The target is ferrous iron transport protein A from Clostridia.

Target sequence: MPLSMVNAGQEVILKKINWGPKMKKRLQDMGLTPGVKLSVISSNTNGAFIINVRGSRLVLGGVVTQQILVDVA

Starting minibinder: MEVITFEIDGTLPKEKALRRFRRELRRIAREFGLSPSMTRLTIKAFLETLKEARRRGLAVRVDTILDGDPHVFRISVVPRSQ

Structure prediction before any mutation:
């Protein structure tokens, strides 16, 4: 399911990033690699998220959260 | 696509650290755009990370992907620069 559909407080496993290779590589370099566990800290009505991954906080715009596929843990 | 990286010393007073972070966000907003909702969330993430960095005597590092609509910020605790 898209990350944008995950509720705050939930943990999920990154499955896939639906983006071209350049942006996908950038996101992976920031810690969003297949199989990584992440948690949703906060979200807003515009679909933007704060997530915790590998001990860092990422702020992701709503376009990005729609293109990240996750599995519920 | 632009990548900007900066650090803010966690031992700074909270008000001063936030003022420096807001200065960087204003530059990003002016040059690349930044929605009010992204600004609000990014400040929230920064303040939460700063709290941890202050407790440990560390710094906050901010890495960005500035590519029009899909801005991404990574905000992490790192050792202070020597």
């Amino acid at each position: 399911m898209p990350l944008s559909m995950v509720n705050a407080g939930q943990e999920v496993i990154l499955k896939k990033i639906n983006w071209g290779p350049k942006m996908k590589k950038r996101l992976q370099d920031m810690g969003l690699t297949p199989g990584v566990k992440l948690s949703v800290i906060s979200s807003n009505t515009n679909g933007a998220f704060i997530i915790n991954v590998r001990g860092s906080r990422l702020v992701l715009g709503g376009v990005v959260t729609q293109q990240i596929l996750v599995d519920v843990a | 696509m632009e990548v900007i990286t900066f650090e803010i010393d966690g031992t700074l007073p909270k008000e001063k650290a936030l003022r420096r972070f807001r200065r960087e966000l204003r530059r990003i907003a002016r040059e690349f755009g930044l929605s009010p909702s992204m600004t609000r969330l990014t400040i929230k993430a920064f303040l939460e990370t700063l709290k941890e960095a202050r407790r440990r005597g560390l710094a906050v590092r901010v890495d960005t992907i500035l590519d029009g609509d899909p801005h991404v910020f990574r905000i992490s605790v790192v050792p202070r620069s020597q």

Every structure and binding outcome here comes from computational prediction, and none is measured.

In the starting design, our first baseline, binder Ser37 hydrogen-bonds to target Asn46, while binder Glu48 and Ile75 meet target Arg57 through a salt bridge and a backbone hydrogen bond, respectively. Would arginine in place of Ser37, methionine in place of Glu48 and lysine in place of Ile75 disrupt binding? Yes, predicted binding is severely disrupted. The first two links vanish, although binder Glu52 picks up Arg57. Added positive charge may suit this arginine poorly, but no edit is isolated.

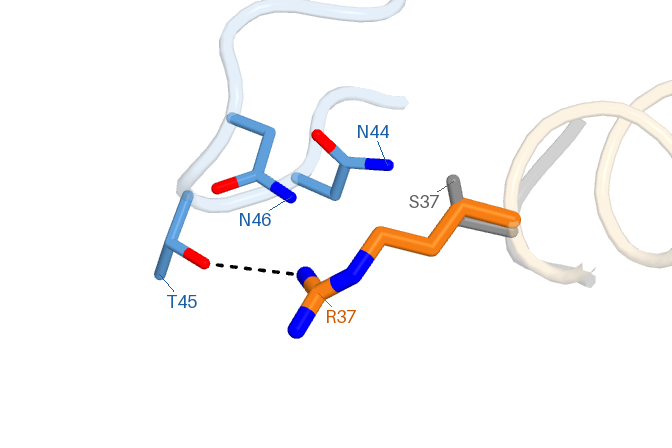
Arginine (orange) in place of Ser37 (gray), with target Asn44, Thr45 and Asn46 in blue. The close-ups each come from a single predicted structure, whose polar contacts are dashed; the text follows the consensus of the predictions, so the two can differ.

Binder Met38 and Phe73 both touch target Val59, and binder Arg74 lies against target Met30, Ser56 and Leu58. If only improvements are kept, do isoleucine in place of Met38, glutamate in place of Phe73 and glutamine in place of Arg74 qualify? They don't; predicted binding falls steeply. The glutamine adds hydrogen bonds, but the other two side chains lose their hold on Val59, a plausible cost at a nonpolar patch.

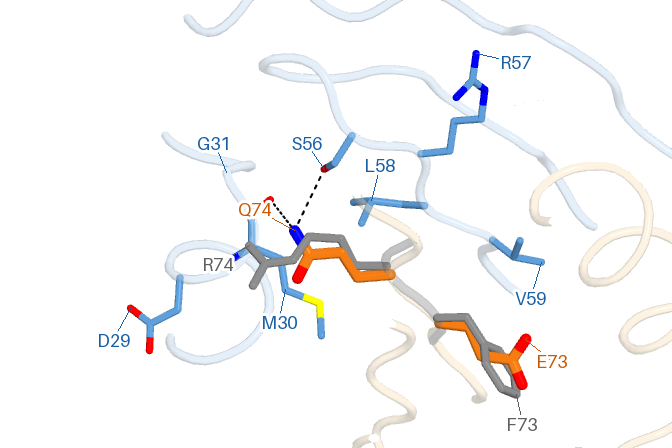
Glutamine in place of Arg74 and glutamate in place of Phe73, near target Met30 and Ser56 through Val59.

Thr49, on the binder's second helix, hydrogen-bonds to target Arg57. Does asparagine in place of Thr49 strengthen or weaken the complex? It weakens the modelled complex greatly. Asparagine keeps the hydrogen bond, so the contacts leave the loss unexplained.

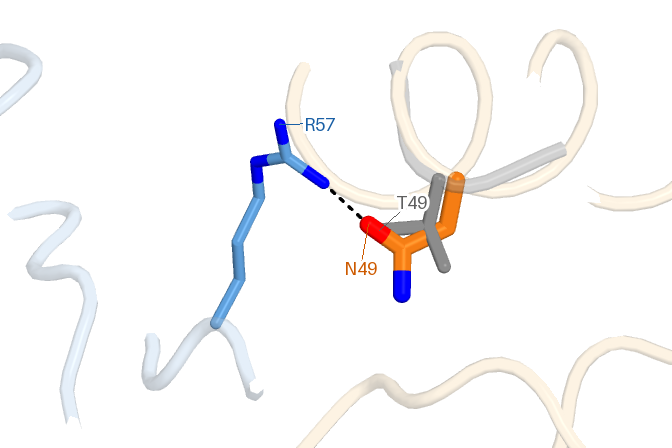
Asparagine in place of Thr49, beside target Arg57.

Asp69 sits in a binder loop without lasting target contact. What does leucine in place of Asp69 do to the strength of the complex? Nothing notable is predicted. Leucine also finds no steady partner, so its nonpolar surface probably has nothing to offer here.

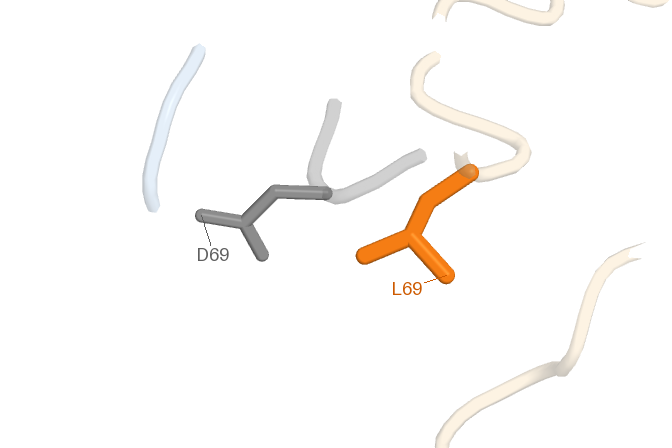
Leucine in place of Asp69, with the old binder laid onto the new pose and no target residue close enough to draw.

Binder Lys44 touches target Ser42 and Ile50, binder Ala45 meets target Ile50 and Arg57, and binder Pro70 rests on target Trp19. Would tryptophan in place of Lys44, lysine in place of Ala45 and glutamate in place of Pro70 disrupt binding? Yes, the predicted loss is large. The glutamate reaches more of the target, but the hydrogen bond to Ser42 goes, and the new lysine sits close to Arg57. Repulsion between these positive charges may contribute.

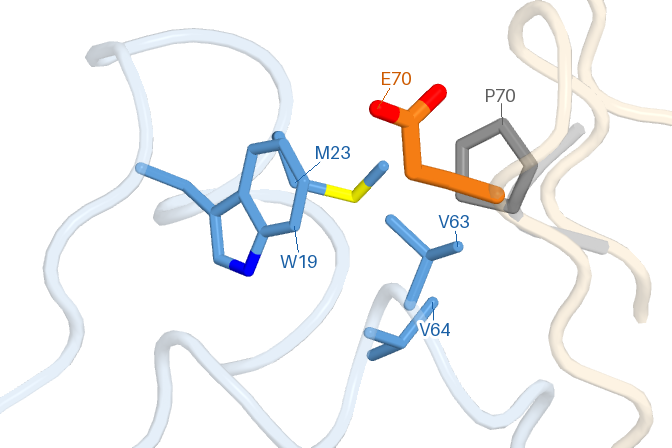
Glutamate in place of Pro70, near target Trp19, Met23, Val63 and Val64.

Binder Ser37 hydrogen-bonds to Asn46 in a target loop. Does threonine in place of Ser37 qualify as an improvement? It doesn't; predicted binding is flat. Threonine keeps that bond and also touches target Asn44, suggesting that either small hydroxyl side chain serves.

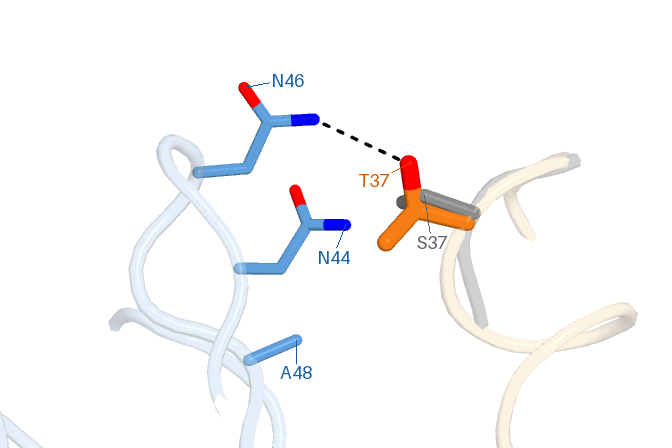
Threonine in place of Ser37, near target Asn44, Asn46 and Ala48.

Ala45 faces target Ile50 and Arg57 from the binder's second helix. Does phenylalanine in place of Ala45 strengthen or weaken the complex? It weakens it sharply in the prediction. The ring touches the same pair, but neighboring binder Lys44 loses target Ser42 and Ile50. The extra bulk probably keeps the helix from settling against the target.

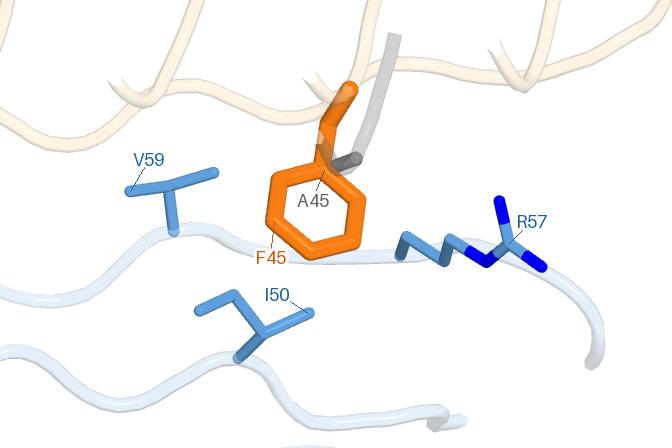
Phenylalanine in place of Ala45, near target Ile50, Arg57 and Val59.

Thr64, on the binder's second strand, only grazes target Met30. What does isoleucine in place of Thr64 do to the complex? Its computed strength hardly changes. Isoleucine makes no lasting target contact, so this position appears peripheral.

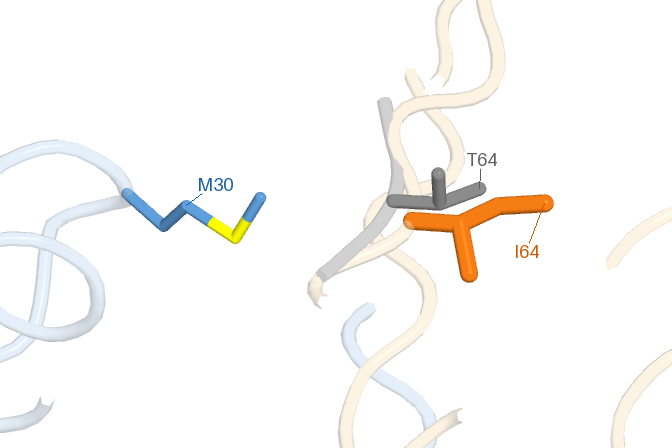
Isoleucine in place of Thr64, near target Met30.

Binder Ser37 bonds to target Asn46, binder Glu48 pairs with target Arg57, and binder Phe73 leans on target Val59. Would aspartate in place of Ser37, tryptophan in place of Glu48 and methionine in place of Phe73 disrupt binding? Yes, predicted binding suffers badly. Aspartate keeps the bond to Asn46, and tryptophan spreads over target Ile41, Ile50 and Arg57. That may not repay the lost salt bridge and aromatic ring at 73, though the blame cannot be divided.

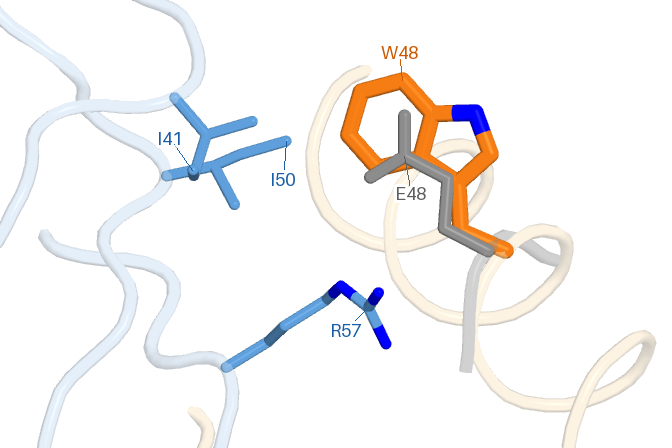
Tryptophan in place of Glu48, near target Ile41, Ile50 and Arg57.

Binder Thr49 bonds to target Arg57, binder Val72 nestles among target Leu27, Leu60 and Val64, and binder Ser76 brushes target Ser56. Do valine in place of Thr49, glutamate in place of Val72 and glutamate in place of Ser76 earn a place? They don't; predicted binding goes down. Glu76 gains a hydrogen bond to Ser56, but valine cannot form one with Arg57. Glu72 also brings charge into a nonpolar patch, which is probably unfavorable.

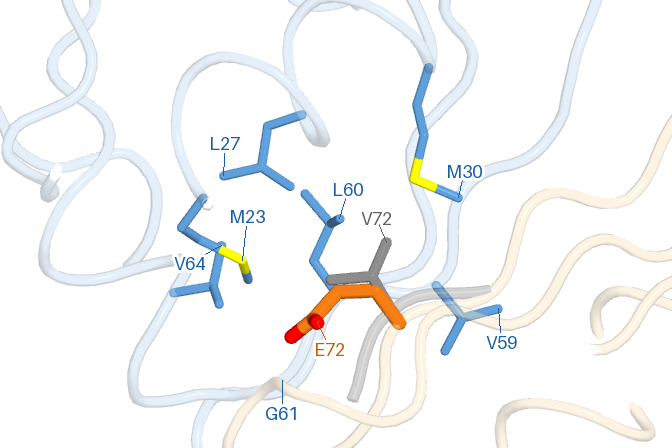
Glutamate in place of Val72, near target Leu27, Met30, Leu60 and Val64.

Binder Leu41 covers target Ala48, Ile50 and Val59, while binder Pro70 and Phe73 touch target Trp19 and Val59, respectively. Do glycine in place of Leu41, glutamate in place of Pro70 and tryptophan in place of Phe73 strengthen or weaken the complex? They do neither, by prediction. Glycine gives up most of leucine's contact, but the glutamate hydrogen-bonds to Trp19 and binder Ser37 bonds to the backbone of target Ala48. Gains and losses may cancel.

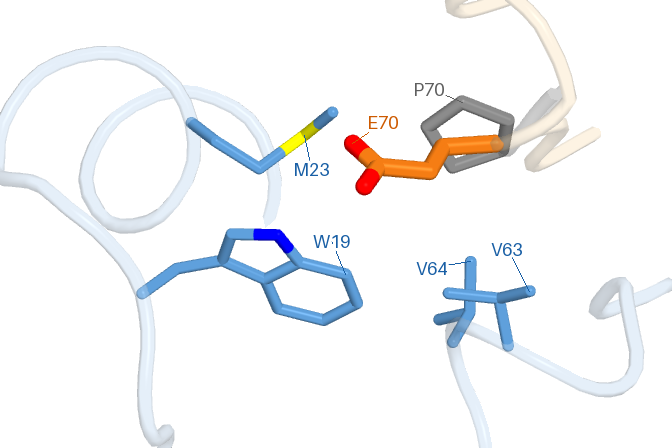
Glutamate in place of Pro70, beside target Trp19, Met23, Val63 and Val64.

Met38, on the binder's second helix, lies across target Val59 and Gly61. What does tryptophan in place of Met38 do to the complex? It lowers the predicted strength. Tryptophan keeps only Val59, and binder Phe73 loses its side-chain contact there. The double ring may fit this spot less well.

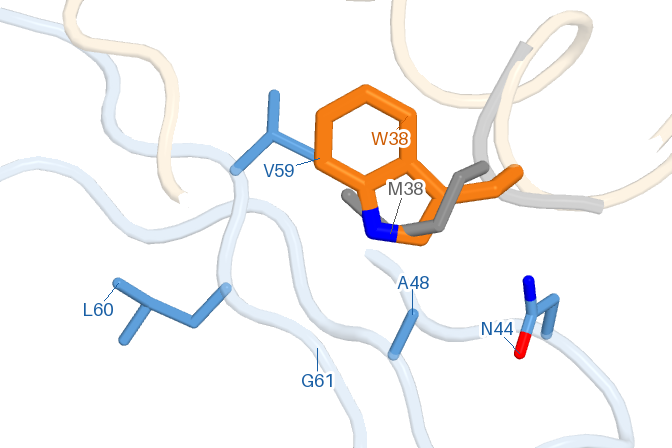
Tryptophan in place of Met38, near target Ala48, Val59, Leu60 and Gly61.

His71, on the binder's third strand, skims target Val59, Leu60 and Gly61. Would asparagine in place of His71 disrupt binding? No, it enhances predicted binding, and this design becomes the baseline. Asparagine itself makes little contact, but binder Ile65 gains target Leu27 and binder Pro70 gains target Val64. The benefit may be indirect, with the smaller residue letting its neighbors settle.

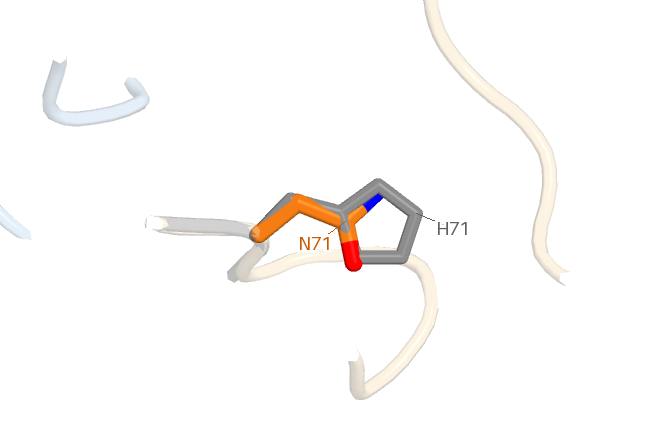
Asparagine in place of His71, with no target residue close enough to draw.

The baseline still has binder Ala45 beside target Ile50 and Arg57. Is leucine in place of Ala45 an edit worth keeping? It isn't; predicted binding declines. Leucine also reaches target Val59, but binder Lys44 and Glu48 lose contacts. As with phenylalanine, the likely trouble is too little room.

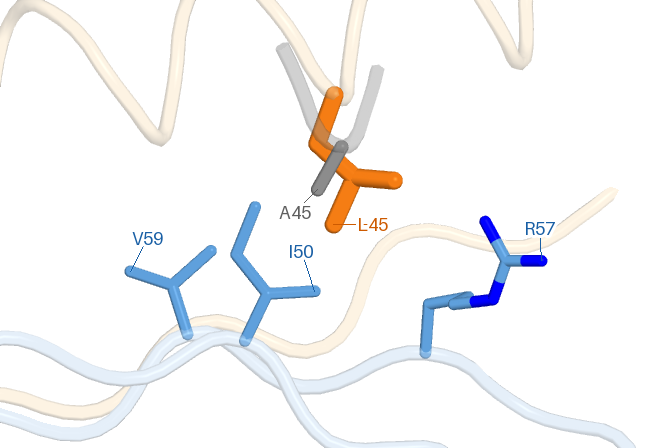
Leucine in place of Ala45, near target Ile50, Arg57 and Val59.

Binder Val3 touches target Arg26, binder Leu41 meets target Ala48, Phe49 and Ile50, and binder Ile75 pairs its backbone with target Arg57. Do glutamate in place of Val3, glutamine in place of Leu41 and phenylalanine in place of Ile75 strengthen or weaken the complex? They strengthen the modelled complex, and all three enter the baseline. The glutamate forms a salt bridge with Arg26, the glutamine hydrogen-bonds to target Ser42 and the Ala48 backbone, and the phenylalanine reaches target Val59. Each seems to match its surroundings, but the credit belongs to the set.

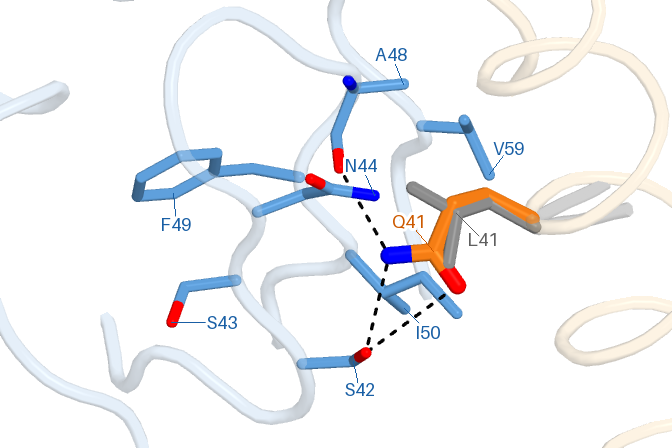
Glutamine in place of Leu41, near target Ser42, Ala48, Phe49 and Ile50.

Binder Thr42 now rests against target Val59. What does asparagine in place of Thr42 do to the complex? The prediction shows no notable change. Asparagine keeps the contact, so threonine's particular shape seems unnecessary.

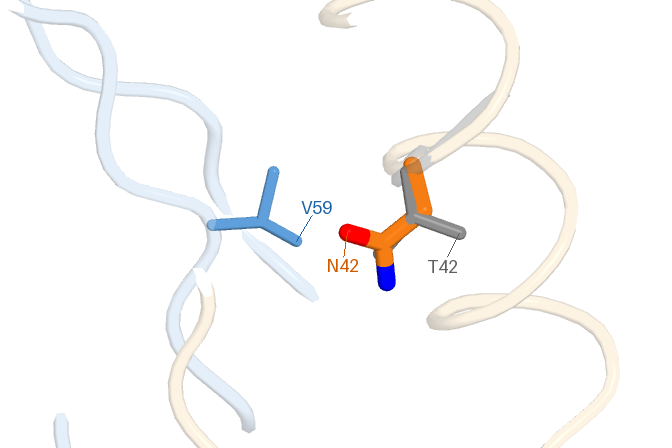
Asparagine in place of Thr42, beside target Val59.

In this baseline, binder Phe73 holds the target only through a backbone hydrogen bond with Val59. Would histidine in place of Phe73 disrupt binding? Yes, predicted binding drops heavily. That bond survives, but binder Ile65, Arg74 and Ser76 each lose a target contact. A large nonpolar ring may support the binder's strand, which would also fit the tolerance of tryptophan in an earlier combination.

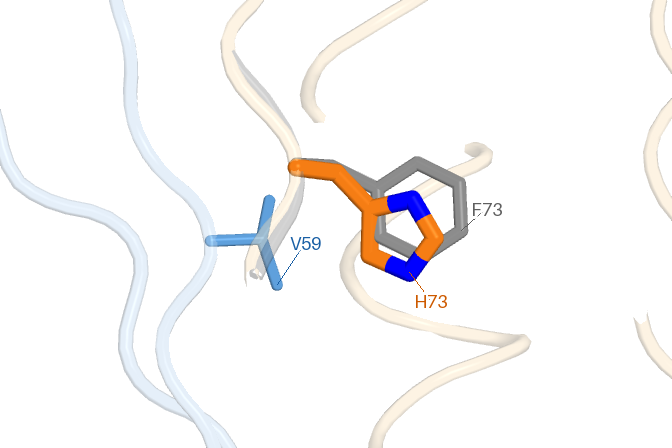
Histidine in place of Phe73, beside target Val59.

Binder Met38 touches target Ala48 and Val59, binder Pro70 meets target Trp19, Met23 and Val64, and binder Arg74 contacts target Met30, Ser56 and Leu58. Do phenylalanine in place of Met38, glycine in place of Pro70 and glutamine in place of Arg74 qualify as an improvement? They don't; predicted binding stays level. Phenylalanine extends to target Leu60 and Gly61, and glutamine hydrogen-bonds to Ser56, perhaps offsetting the contact that glycine surrenders.

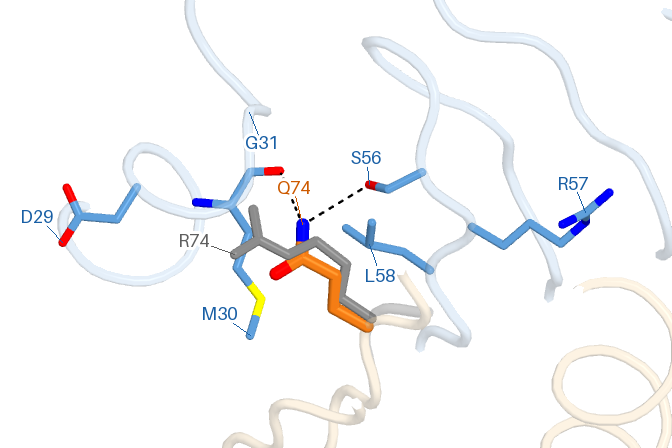
Glutamine in place of Arg74, near target Met30, Ser56 and Leu58.

Binder Ser37 bonds to the backbone of target Ala48, binder Ala45 touches target Ile50, and binder Val72 meets target Met30 and Leu60. Do asparagine in place of Ser37, glutamate in place of Ala45 and alanine in place of Val72 strengthen or weaken the complex? They weaken it greatly in the model. The glutamate forms a salt bridge with target Arg57, but the hydrogen bonds from binder positions 37 and 41 disappear, and alanine cannot reach Leu60. Crowding at 45 may again contribute.

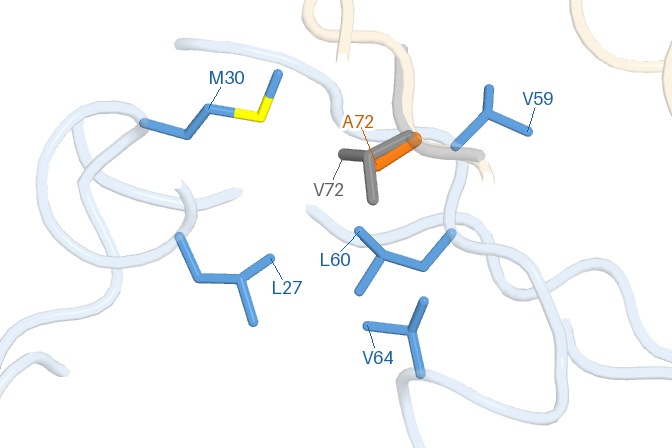
Alanine in place of Val72, near target Leu27, Met30, Leu60 and Val64.

The best design by prediction carries glutamate in place of Val3, glutamine in place of Leu41, asparagine in place of His71 and phenylalanine in place of Ile75.

Final sequence: MEEITFEIDGTLPKEKALRRFRRELRRIAREFGLSPSMTRQTIKAFLETLKEARRRGLAVRVDTILDGDPNVFRFSVVPRSQ

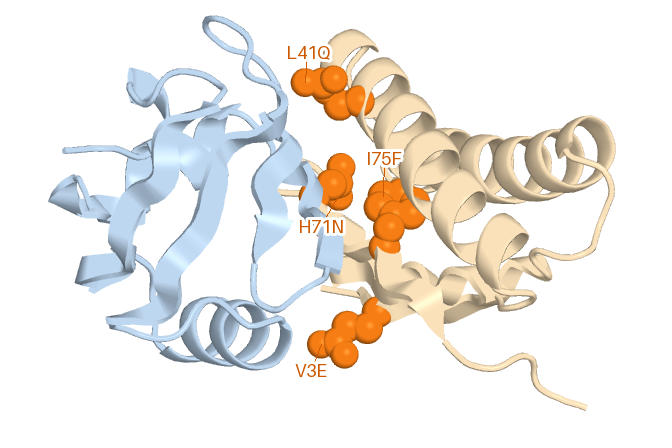
The final complex, with the target pale blue, the binder pale orange and the changed side chains as orange spheres.

The predictions favor a binder whose third strand pairs with target Arg57 and Val59 through the backbones of positions 75 and 73, with a large nonpolar ring at 73. Nonpolar binder residues Ile65, Pro70 and Val72 cover the patch around target Trp19, Met23, Leu27, Met30 and Leu60, and asparagine does better than histidine at 71.

On the binder's second helix, the favored residues are serine or threonine at 37, methionine over tryptophan at 38, a small alanine at 45 and threonine at 49, with Glu48 and Glu52 balancing target Arg57. Binder Glu3, Gln41 and Phe75 are favored as a group, supplying a charge partner for target Arg26, hydrogen bonds to target Ser42 and Ala48, and cover for target Val59.

The clearest things to avoid are bulk at binder position 45, asparagine at 49 and histidine at 73. Combined edits also argue, less firmly, against removing the charge at 48 and against shrinking or charging the side chain at 72.